The target is a response regulatory domain-containing protein from Sulfobacillus thermosulfidooxidans, and the sequence here may be just one domain of it. The site combines helix residues, including Leu14, Met15, Leu16 and Leu19, with loop residues such as Pro12, Gln13, Trp79 and Lys102.

Target sequence: MAIPGLVLIAEPQLMLHDLWASQLNALGLAWELVDPVKTLTNSQISEAQWLLLDASFGLEQVPAWLRAYPSLHVIVMSWDKEIQDFLPSHDRLSFLNKSSLKNRAALTQIFSHTTTSSL

The binder, a nanobody, starts as: EVQLLESGGGLVQPGGSLRLSCAASGRTLSNFGLAWFRQAPGKERELVSEISPNGSTKYADSVKGRFTISRDNSKNTLYLQMNSLKPEDTAVYYCNALPFLLELLDNYWGQGTLVTVSS

Backbone model:
Amino acid sequence: MAIPGLVLIAEPQLMLHDLWASQLNALGLAWELVDPVKTLTNSQISEAQWLLLDASFGLEQVPAWLRAYPSLHVIVMSWDKEIQDFLPSHDRLSFLNKSSLKNRAALTQIFSHTTTSSL
Amino acid sequence: EVQLLESGGGLVQPGGSLRLSCAASGRTLSNFGLAWFRQAPGKERELVSEISPNGSTKYADSVKGRFTISRDNSKNTLYLQMNSLKPEDTAVYYCNALPFLLELLDNYWGQGTLVTVSS
Repeated sequence: MAIPGLVLIAEPQLMLHDLWASQLNALGLAWELVDPVKTLTNSQISEAQWLLLDASFGLEQVPAWLRAYPSLHVIVMSWDKEIQDFLPSHDRLSFLNKSSLKNRAALTQIFSHTTTSSL
Repeated sequence: EVQLLESGGGLVQPGGSLRLSCAASGRTLSNFGLAWFRQAPGKERELVSEISPNGSTKYADSVKGRFTISRDNSKNTLYLQMNSLKPEDTAVYYCNALPFLLELLDNYWGQGTLVTVSS
């Protein structure tokens, strides 16, 4: 299933960059590795639909980013499942446990949940 | 199945040095990507350094030039040499092992070793 859109990836582990590329390419998604603070604070994105944000970058700016970019979906990712318990409820905010990164079905579900067009 | 056990943490004054070790059992680590993460009180777990199976290394900007990651495959052990320690380096340090050759991402963690840097 192809899921159109640009995914911004904030991933601190270089060893995972090729794996993210492989998974997103298989889903038919365009992607870009970014420094999330620099990219989103400077308003340099034009058509990004998703931000995969490793929690180690800090989460305090996420509410402001969701407000500033009404079409952006933020997926907070972490090896630590407990991070999910600290996320506020928001229609465009979700959590990914990084142990699921190779699980193509889990990734498809996350990106399908944020893509609602059915025409 | 891999079990990881960190050691070498302790109390040290600013400017001091420590060497952390992570001993593995269950499987050899030669085909694993290995990393050190740390978690300071009230903060998310963050990547400190990683070393690939081929020996390539990467460091967080905050530790570059002060910390050295290494592995000894004959002893099935990962090391972190920490020099010029600062109070900001105070954290629980975790060993991480990531198999590149498995179909599922089986991420292994140690229990952690505490490093305290204080005057």

All structures and effects here are computed: a prediction, not an assay, decides each outcome. Numbering runs sequentially along each chain, without an antibody scheme. Each trial mutates the parent sequence, the best design so far.

## Trial 1: position 33

The starting binder has no reliable pose, so its contacts are unknown. Is glycine 33 to tyrosine, in CDR1, enhancing, neutral or detrimental? Detrimental to predicted affinity. The pose remains uncertain, so contacts offer no explanation.

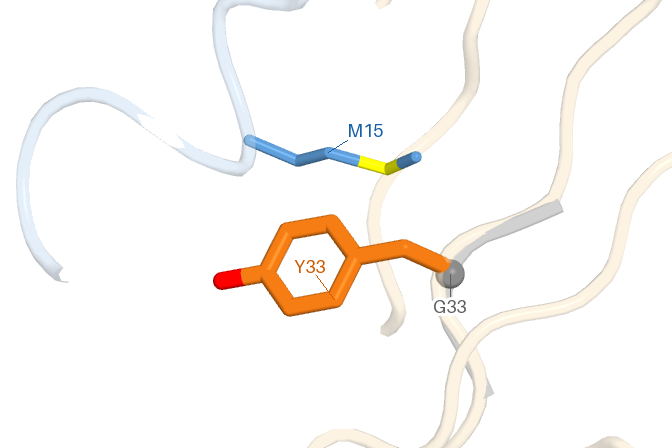
Glycine 33 to tyrosine with target Met15; close-ups show old side chains in gray, new ones in orange and target residues in blue. In every panel, a dashed line is a polar contact in that particular model; the discussion ignores those that don't recur across predictions.

## Trial 2: position 58

With the parent still unplaced, which way does affinity move with lysine 58 to asparagine, in CDR2? Sharply upward, in the prediction. A pose emerges in which Asn58 hydrogen-bonds to the backbone of target Pro12 and rests against Leu14. A short, neutral amide probably fits here better than a long, charged lysine. This becomes the parent sequence.

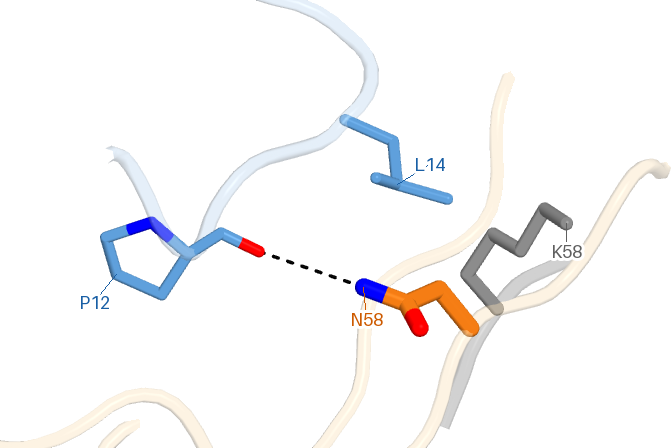
Lysine 58 to asparagine, with target Pro12 and Leu14.

## Trial 3: positions 102 and 107

In CDR3, Leu102 makes a backbone hydrogen bond to target Lys102, and Asn107 lies against target Trp79. Do leucine 102 to tyrosine and asparagine 107 to aspartate strengthen or weaken the grip? They weaken the modelled grip. Asp107 still meets Trp79, but Tyr102 only grazes Lys102. Binder Leu47 and Asn58 lose their links to target Pro12, and Leu105 leaves Trp79. The binder seems to shift, and either mutation could be responsible.

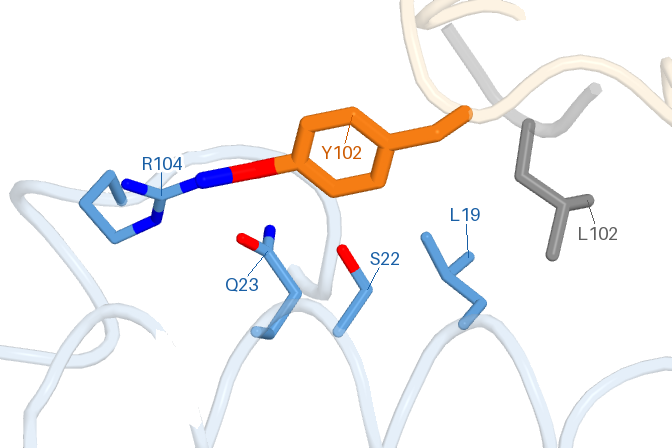
Leucine 102 to tyrosine, the old binder laid onto the new pose, with target Leu19, Ser22, Gln23 and Arg104.

## Trial 4: positions 96 and 98

In CDR3, Asn96 brushes target Gln13 and Leu98 contacts target Leu16. Would you keep or drop asparagine 96 to tyrosine with leucine 98 to threonine? Either way; predicted binding hardly shifts, and the parent stays. Tyr96 meets Met15 and Trp79, Thr98 hydrogen-bonds to Lys102, and binder Arg45 gains a salt bridge and backbone bond to target Asp80. Losing the Leu102 backbone bond and the Leu105 contact with Trp79 may cancel these gains.

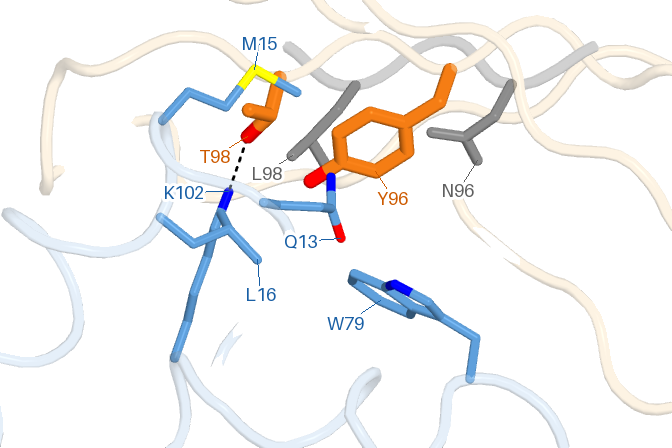
Asparagine 96 to tyrosine and leucine 98 to threonine, with target Gln13, Met15, Leu16, Trp79 and Lys102.

## Trial 5: position 33

In the current parent, Gly33 just reaches target Met15. Does glycine 33 to lysine tighten or loosen binding? It loosens it greatly in the model, and no reliable pose remains. Since tyrosine also fared worse in the starting design, there may be little room for a large side chain.

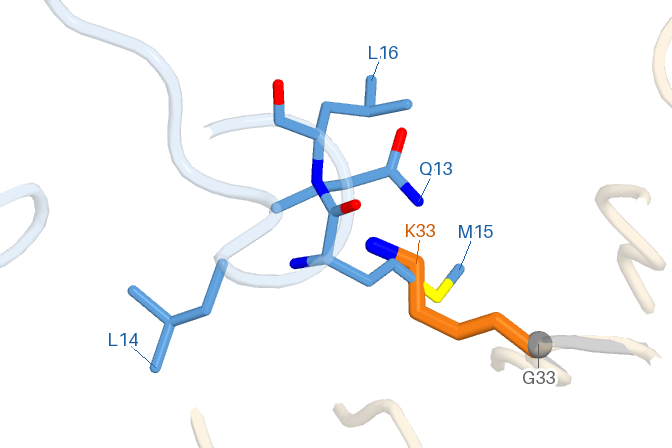
Glycine 33 to lysine, laid onto the earlier pose, with target Gln13, Leu14, Met15 and Leu16.

## Trial 6: position 35

Ala35, in CDR1, lightly touches target Gln13. Should alanine 35 to lysine bind worse than the parent? Yes, far worse by prediction, with no trustworthy pose. Lysine probably brings too much length and charge into a confined space.

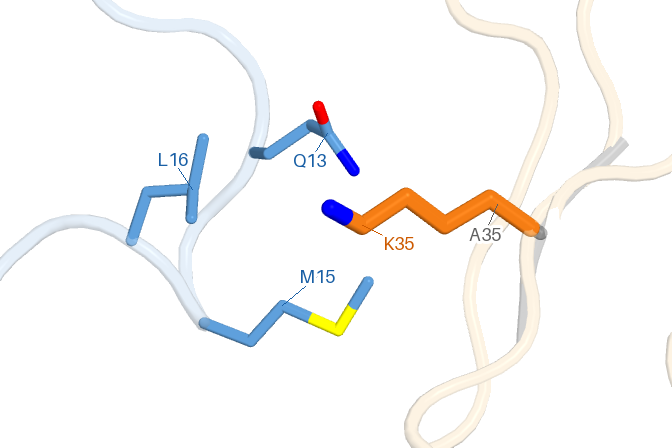
Alanine 35 to lysine, laid onto the earlier pose, with target Gln13, Met15 and Leu16.

## Trial 7: position 34

Leu34, in CDR1, only skims target Met15. How would you classify leucine 34 to proline? As strongly detrimental to computed affinity; the pose becomes uncertain. Proline restricts the backbone and lacks an amide hydrogen, so it may disturb the nanobody's own fold.

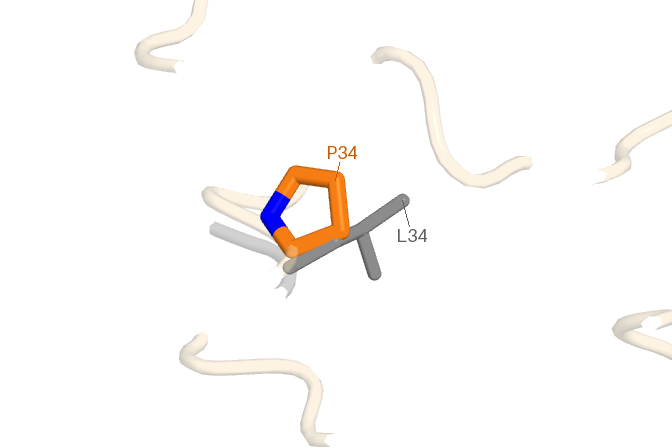
Leucine 34 to proline, with no target residue close enough to draw.

## Trial 8: positions 58 and 102

Binder Asn58 holds target Pro12 and Leu14, while Leu102 bonds to target Lys102. Where does affinity go with asparagine 58 to phenylalanine plus leucine 102 to tryptophan? Steeply downward, the model predicts, leaving no dependable pose. Phenylalanine cannot make asparagine's side-chain hydrogen bonds and both replacements add bulk, but their effects cannot be separated.

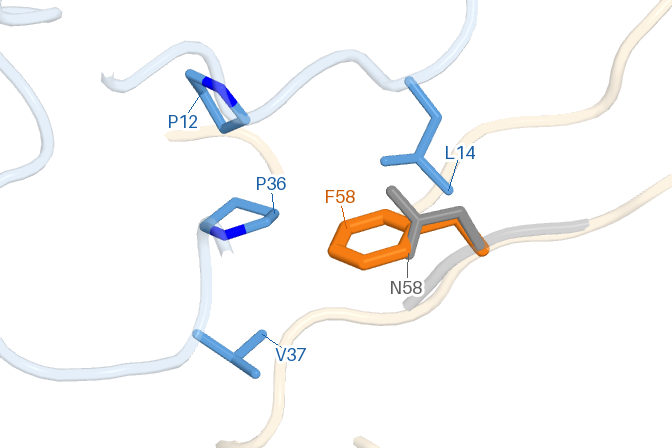
Asparagine 58 to phenylalanine, laid onto the earlier pose, with target Pro12, Leu14, Pro36 and Val37.

## Trial 9: position 101

Binder Leu101, in CDR3, grazes target Lys102. Does leucine 101 to isoleucine weaken or strengthen the grip? Neither; the predicted grip is essentially unchanged, and the parent stays. Ile101 makes the same faint contact, as might be expected from a side chain of similar size and hydrophobicity.

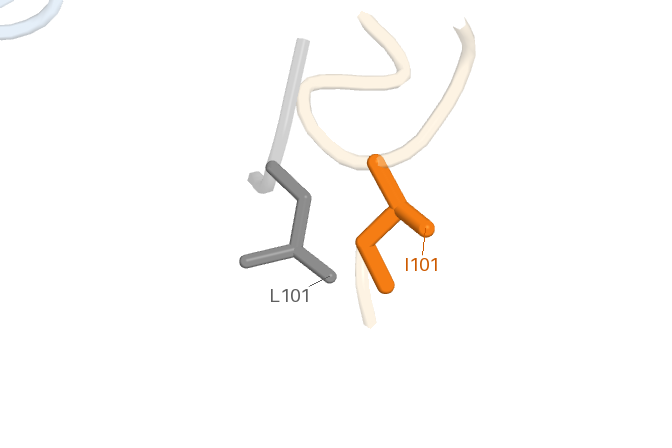
Leucine 101 to isoleucine, with no target residue close enough to draw.

## Trial 10: position 100

Phe100, in CDR3, has no consistent contact with the target. Would you keep or drop phenylalanine 100 to isoleucine? Keep it; predicted binding improves. Ile100 settles against target Met15 and makes a backbone hydrogen bond to Lys102. The smaller hydrophobic side chain may let the loop sit closer. This is the new parent sequence.

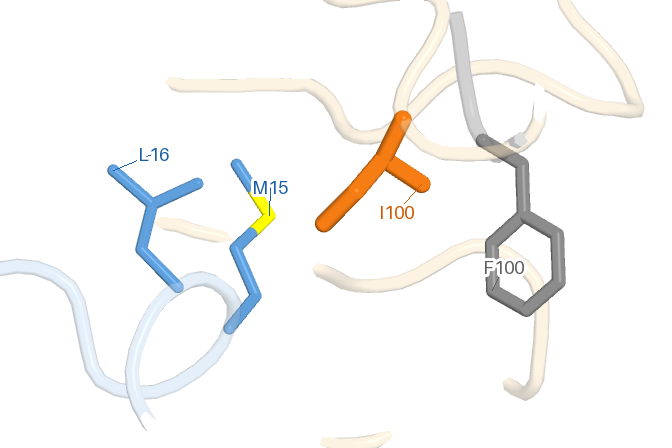
Phenylalanine 100 to isoleucine, the old binder laid onto the new pose, with target Met15 and Leu16.

## Trial 11: positions 58 and 100

Binder Asn58 engages target Pro12 and Leu14, and Ile100 engages Met15 and Lys102. Is binding tightened or loosened by asparagine 58 to lysine with isoleucine 100 to aspartate? Much loosened, by the look of the prediction, which cannot place the binder reliably. Restoring lysine undoes an earlier gain, and aspartate probably suits the hydrophobic Met15 poorly, though its own effect is not isolated.

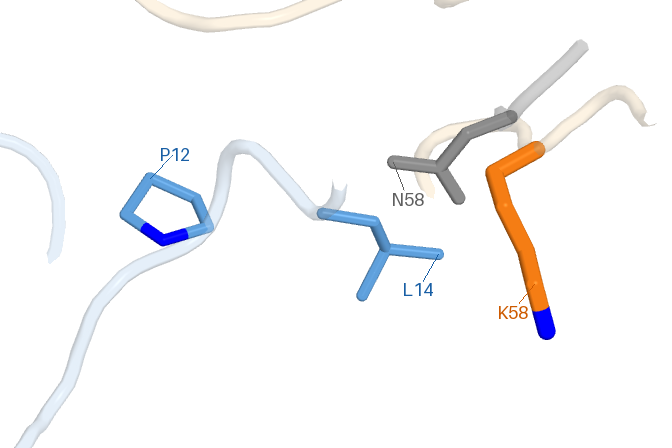
Asparagine 58 to lysine, with target Pro12 and Leu14.

## Trial 12: positions 56 and 104

Neither Ser56 in CDR2 nor Leu104 in CDR3 touches the target steadily. Should serine 56 to threonine with leucine 104 to glutamate bind worse than the parent? No, it is predicted to bind better, and both mutations are carried forward. Neither new residue makes steady contact, and binder Leu105 loses touch with target Leu19. The contacts do not explain the gain, and neither mutation can be credited alone.

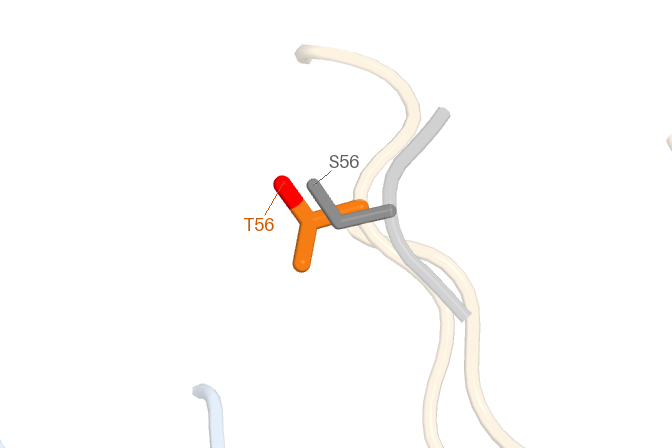
Serine 56 to threonine, with no target residue close enough to draw.

## Trial 13: position 52

Ser52, in CDR2, makes no lasting target contact. Is serine 52 to leucine enhancing, neutral or detrimental? Detrimental, in the model. Binder Leu52 and Leu98 now touch target Met15, and Leu105 reaches Leu19, but binder Glu50 loses its hydrogen bond to Gln13. The added bulk may displace a polar contact worth more than the new packing.

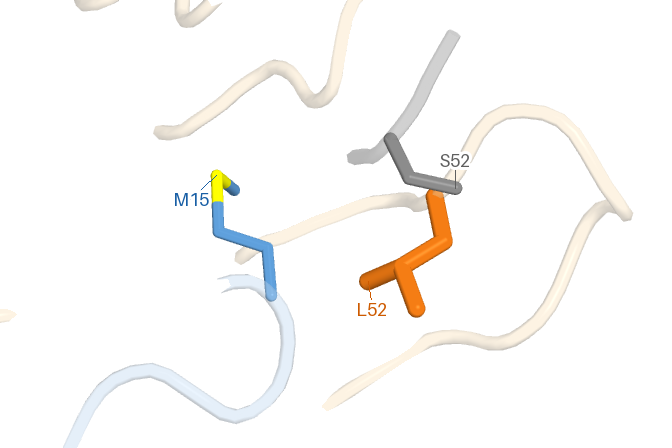
Serine 52 to leucine, with target Met15.

## Trial 14: position 103

Glu103, in CDR3, brushes target Lys102. Which way does affinity move with glutamate 103 to aspartate? Nowhere much; predicted affinity stays put, as does the parent. Asp103 keeps the charge and the faint contact, so the shorter reach seems to matter little.

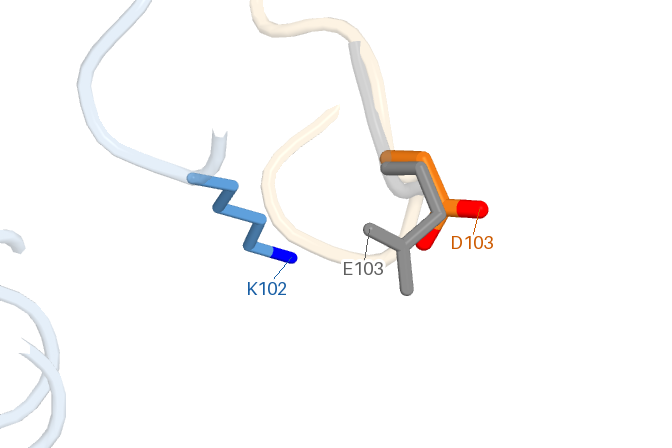
Glutamate 103 to aspartate, with target Lys102.

## Trial 15: position 105

Leu105, in CDR3, nestles against target Trp79, Leu101 and Lys102. Does leucine 105 to histidine strengthen or weaken the grip? It weakens the computed grip. His105 touches Lys102 and Asn103 but leaves Trp79 and Leu101. Binder Pro99 replaces Ile100 in bonding to Lys102, and Leu98 gains contact with Met15 and Leu16. The polar ring probably suits the hydrophobic patch less well than leucine.

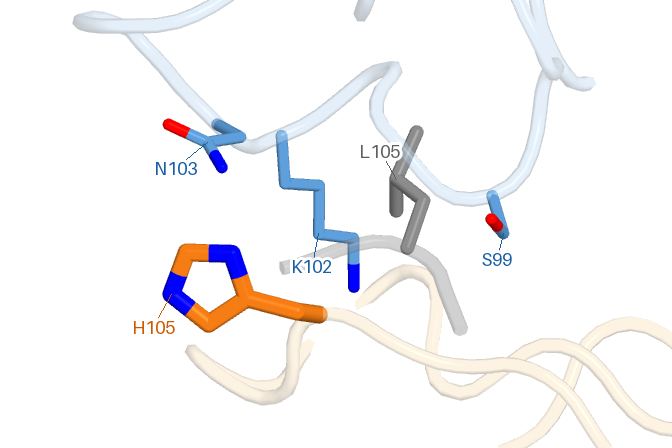
Leucine 105 to histidine, the old binder laid onto the new pose, with target Ser99, Lys102 and Asn103.

## Trial 16: position 101

Binder Leu101 still has only slight contact with target Lys102. Would you keep or drop leucine 101 to threonine? Drop it; predicted binding suffers badly. Backbone bonds to Lys102 move from binder Ile100 and Leu102 to Pro99, Thr101 and Glu104. Leu102 reaches target Leu19, while Glu50 loses its bond to Gln13. Since isoleucine was tolerated, a hydrophobic side chain here may help hold the loop's shape.

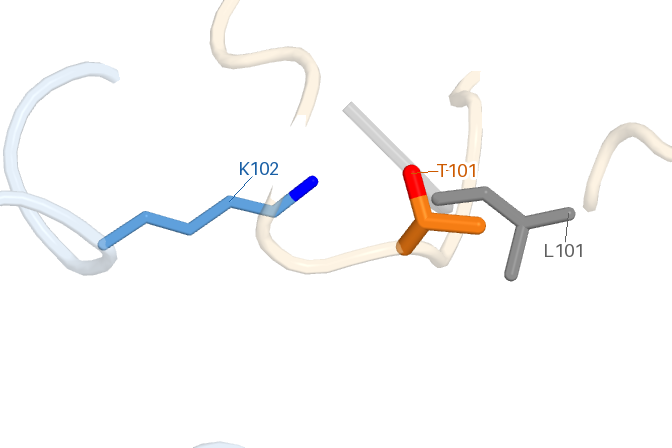
Leucine 101 to threonine, with target Lys102.

## Trial 17: position 106

Asp106, in CDR3, skims target Ser99. Does aspartate 106 to leucine tighten or loosen binding? It loosens it, according to the prediction. Leu106 finds no steady partner, and although binder Leu98 gains contact with Met15, Ile100 loses its backbone bond to Lys102. Aspartate may help position the loop.

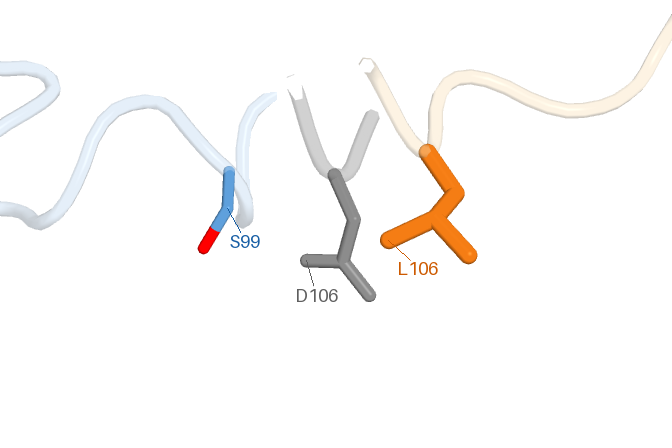
Aspartate 106 to leucine, with target Ser99.

## What the target asks of a binder

The best design comes from trial 12 and carries Thr56, Asn58, Ile100 and Glu104. It is predicted to bind far better than the start, with moderate confidence in its interface.

Final sequence: EVQLLESGGGLVQPGGSLRLSCAASGRTLSNFGLAWFRQAPGKERELVSEISPNGTTNYADSVKGRFTISRDNSKNTLYLQMNSLKPEDTAVYYCNALPILLEELDNYWGQGTLVTVSS

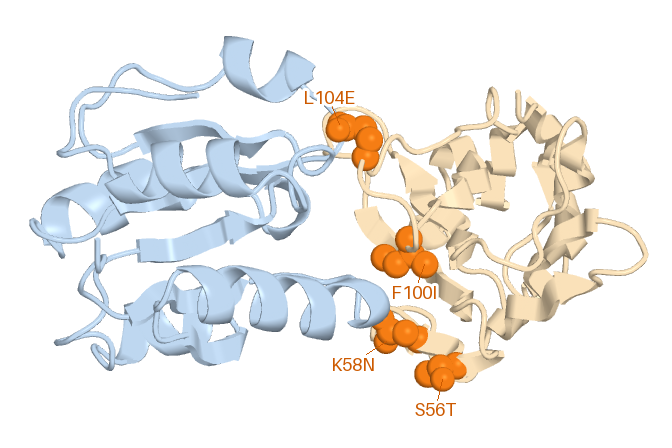
The final complex, with the target pale blue, the binder pale orange and side chains that differ from the start as orange spheres.

Along target Pro12 to Met15, the predictions favor polar side chains that can bond to backbone. Binder Asn58 does this at Pro12, and Glu50 at Leu14 and Met15, while also bonding to Gln13. Framework Phe37 and Leu47 pack alongside, and Glu44 meets target Ala55.

Around target Trp79, they favor largely hydrophobic cover, supplied by binder Phe37, Leu98, Leu105 and Trp109, together with Asn107. Leucine is preferred to histidine at 105. Target Lys102 takes backbone bonds from binder Ile100 and Leu102, and Ile100 now rests on Leu19. Isoleucine is preferred to phenylalanine at 100, and leucine or isoleucine to threonine at 101.

The predictions disfavor large side chains at binder positions 33, 35 and 52, proline at 34, lysine at 58 and leucine at 106. Aromatic residues at 102 are suspect, though tried only alongside other mutations. Overall, they favor preserving the bonds at Pro12, Gln13 and Lys102 over adding new contacts at their expense.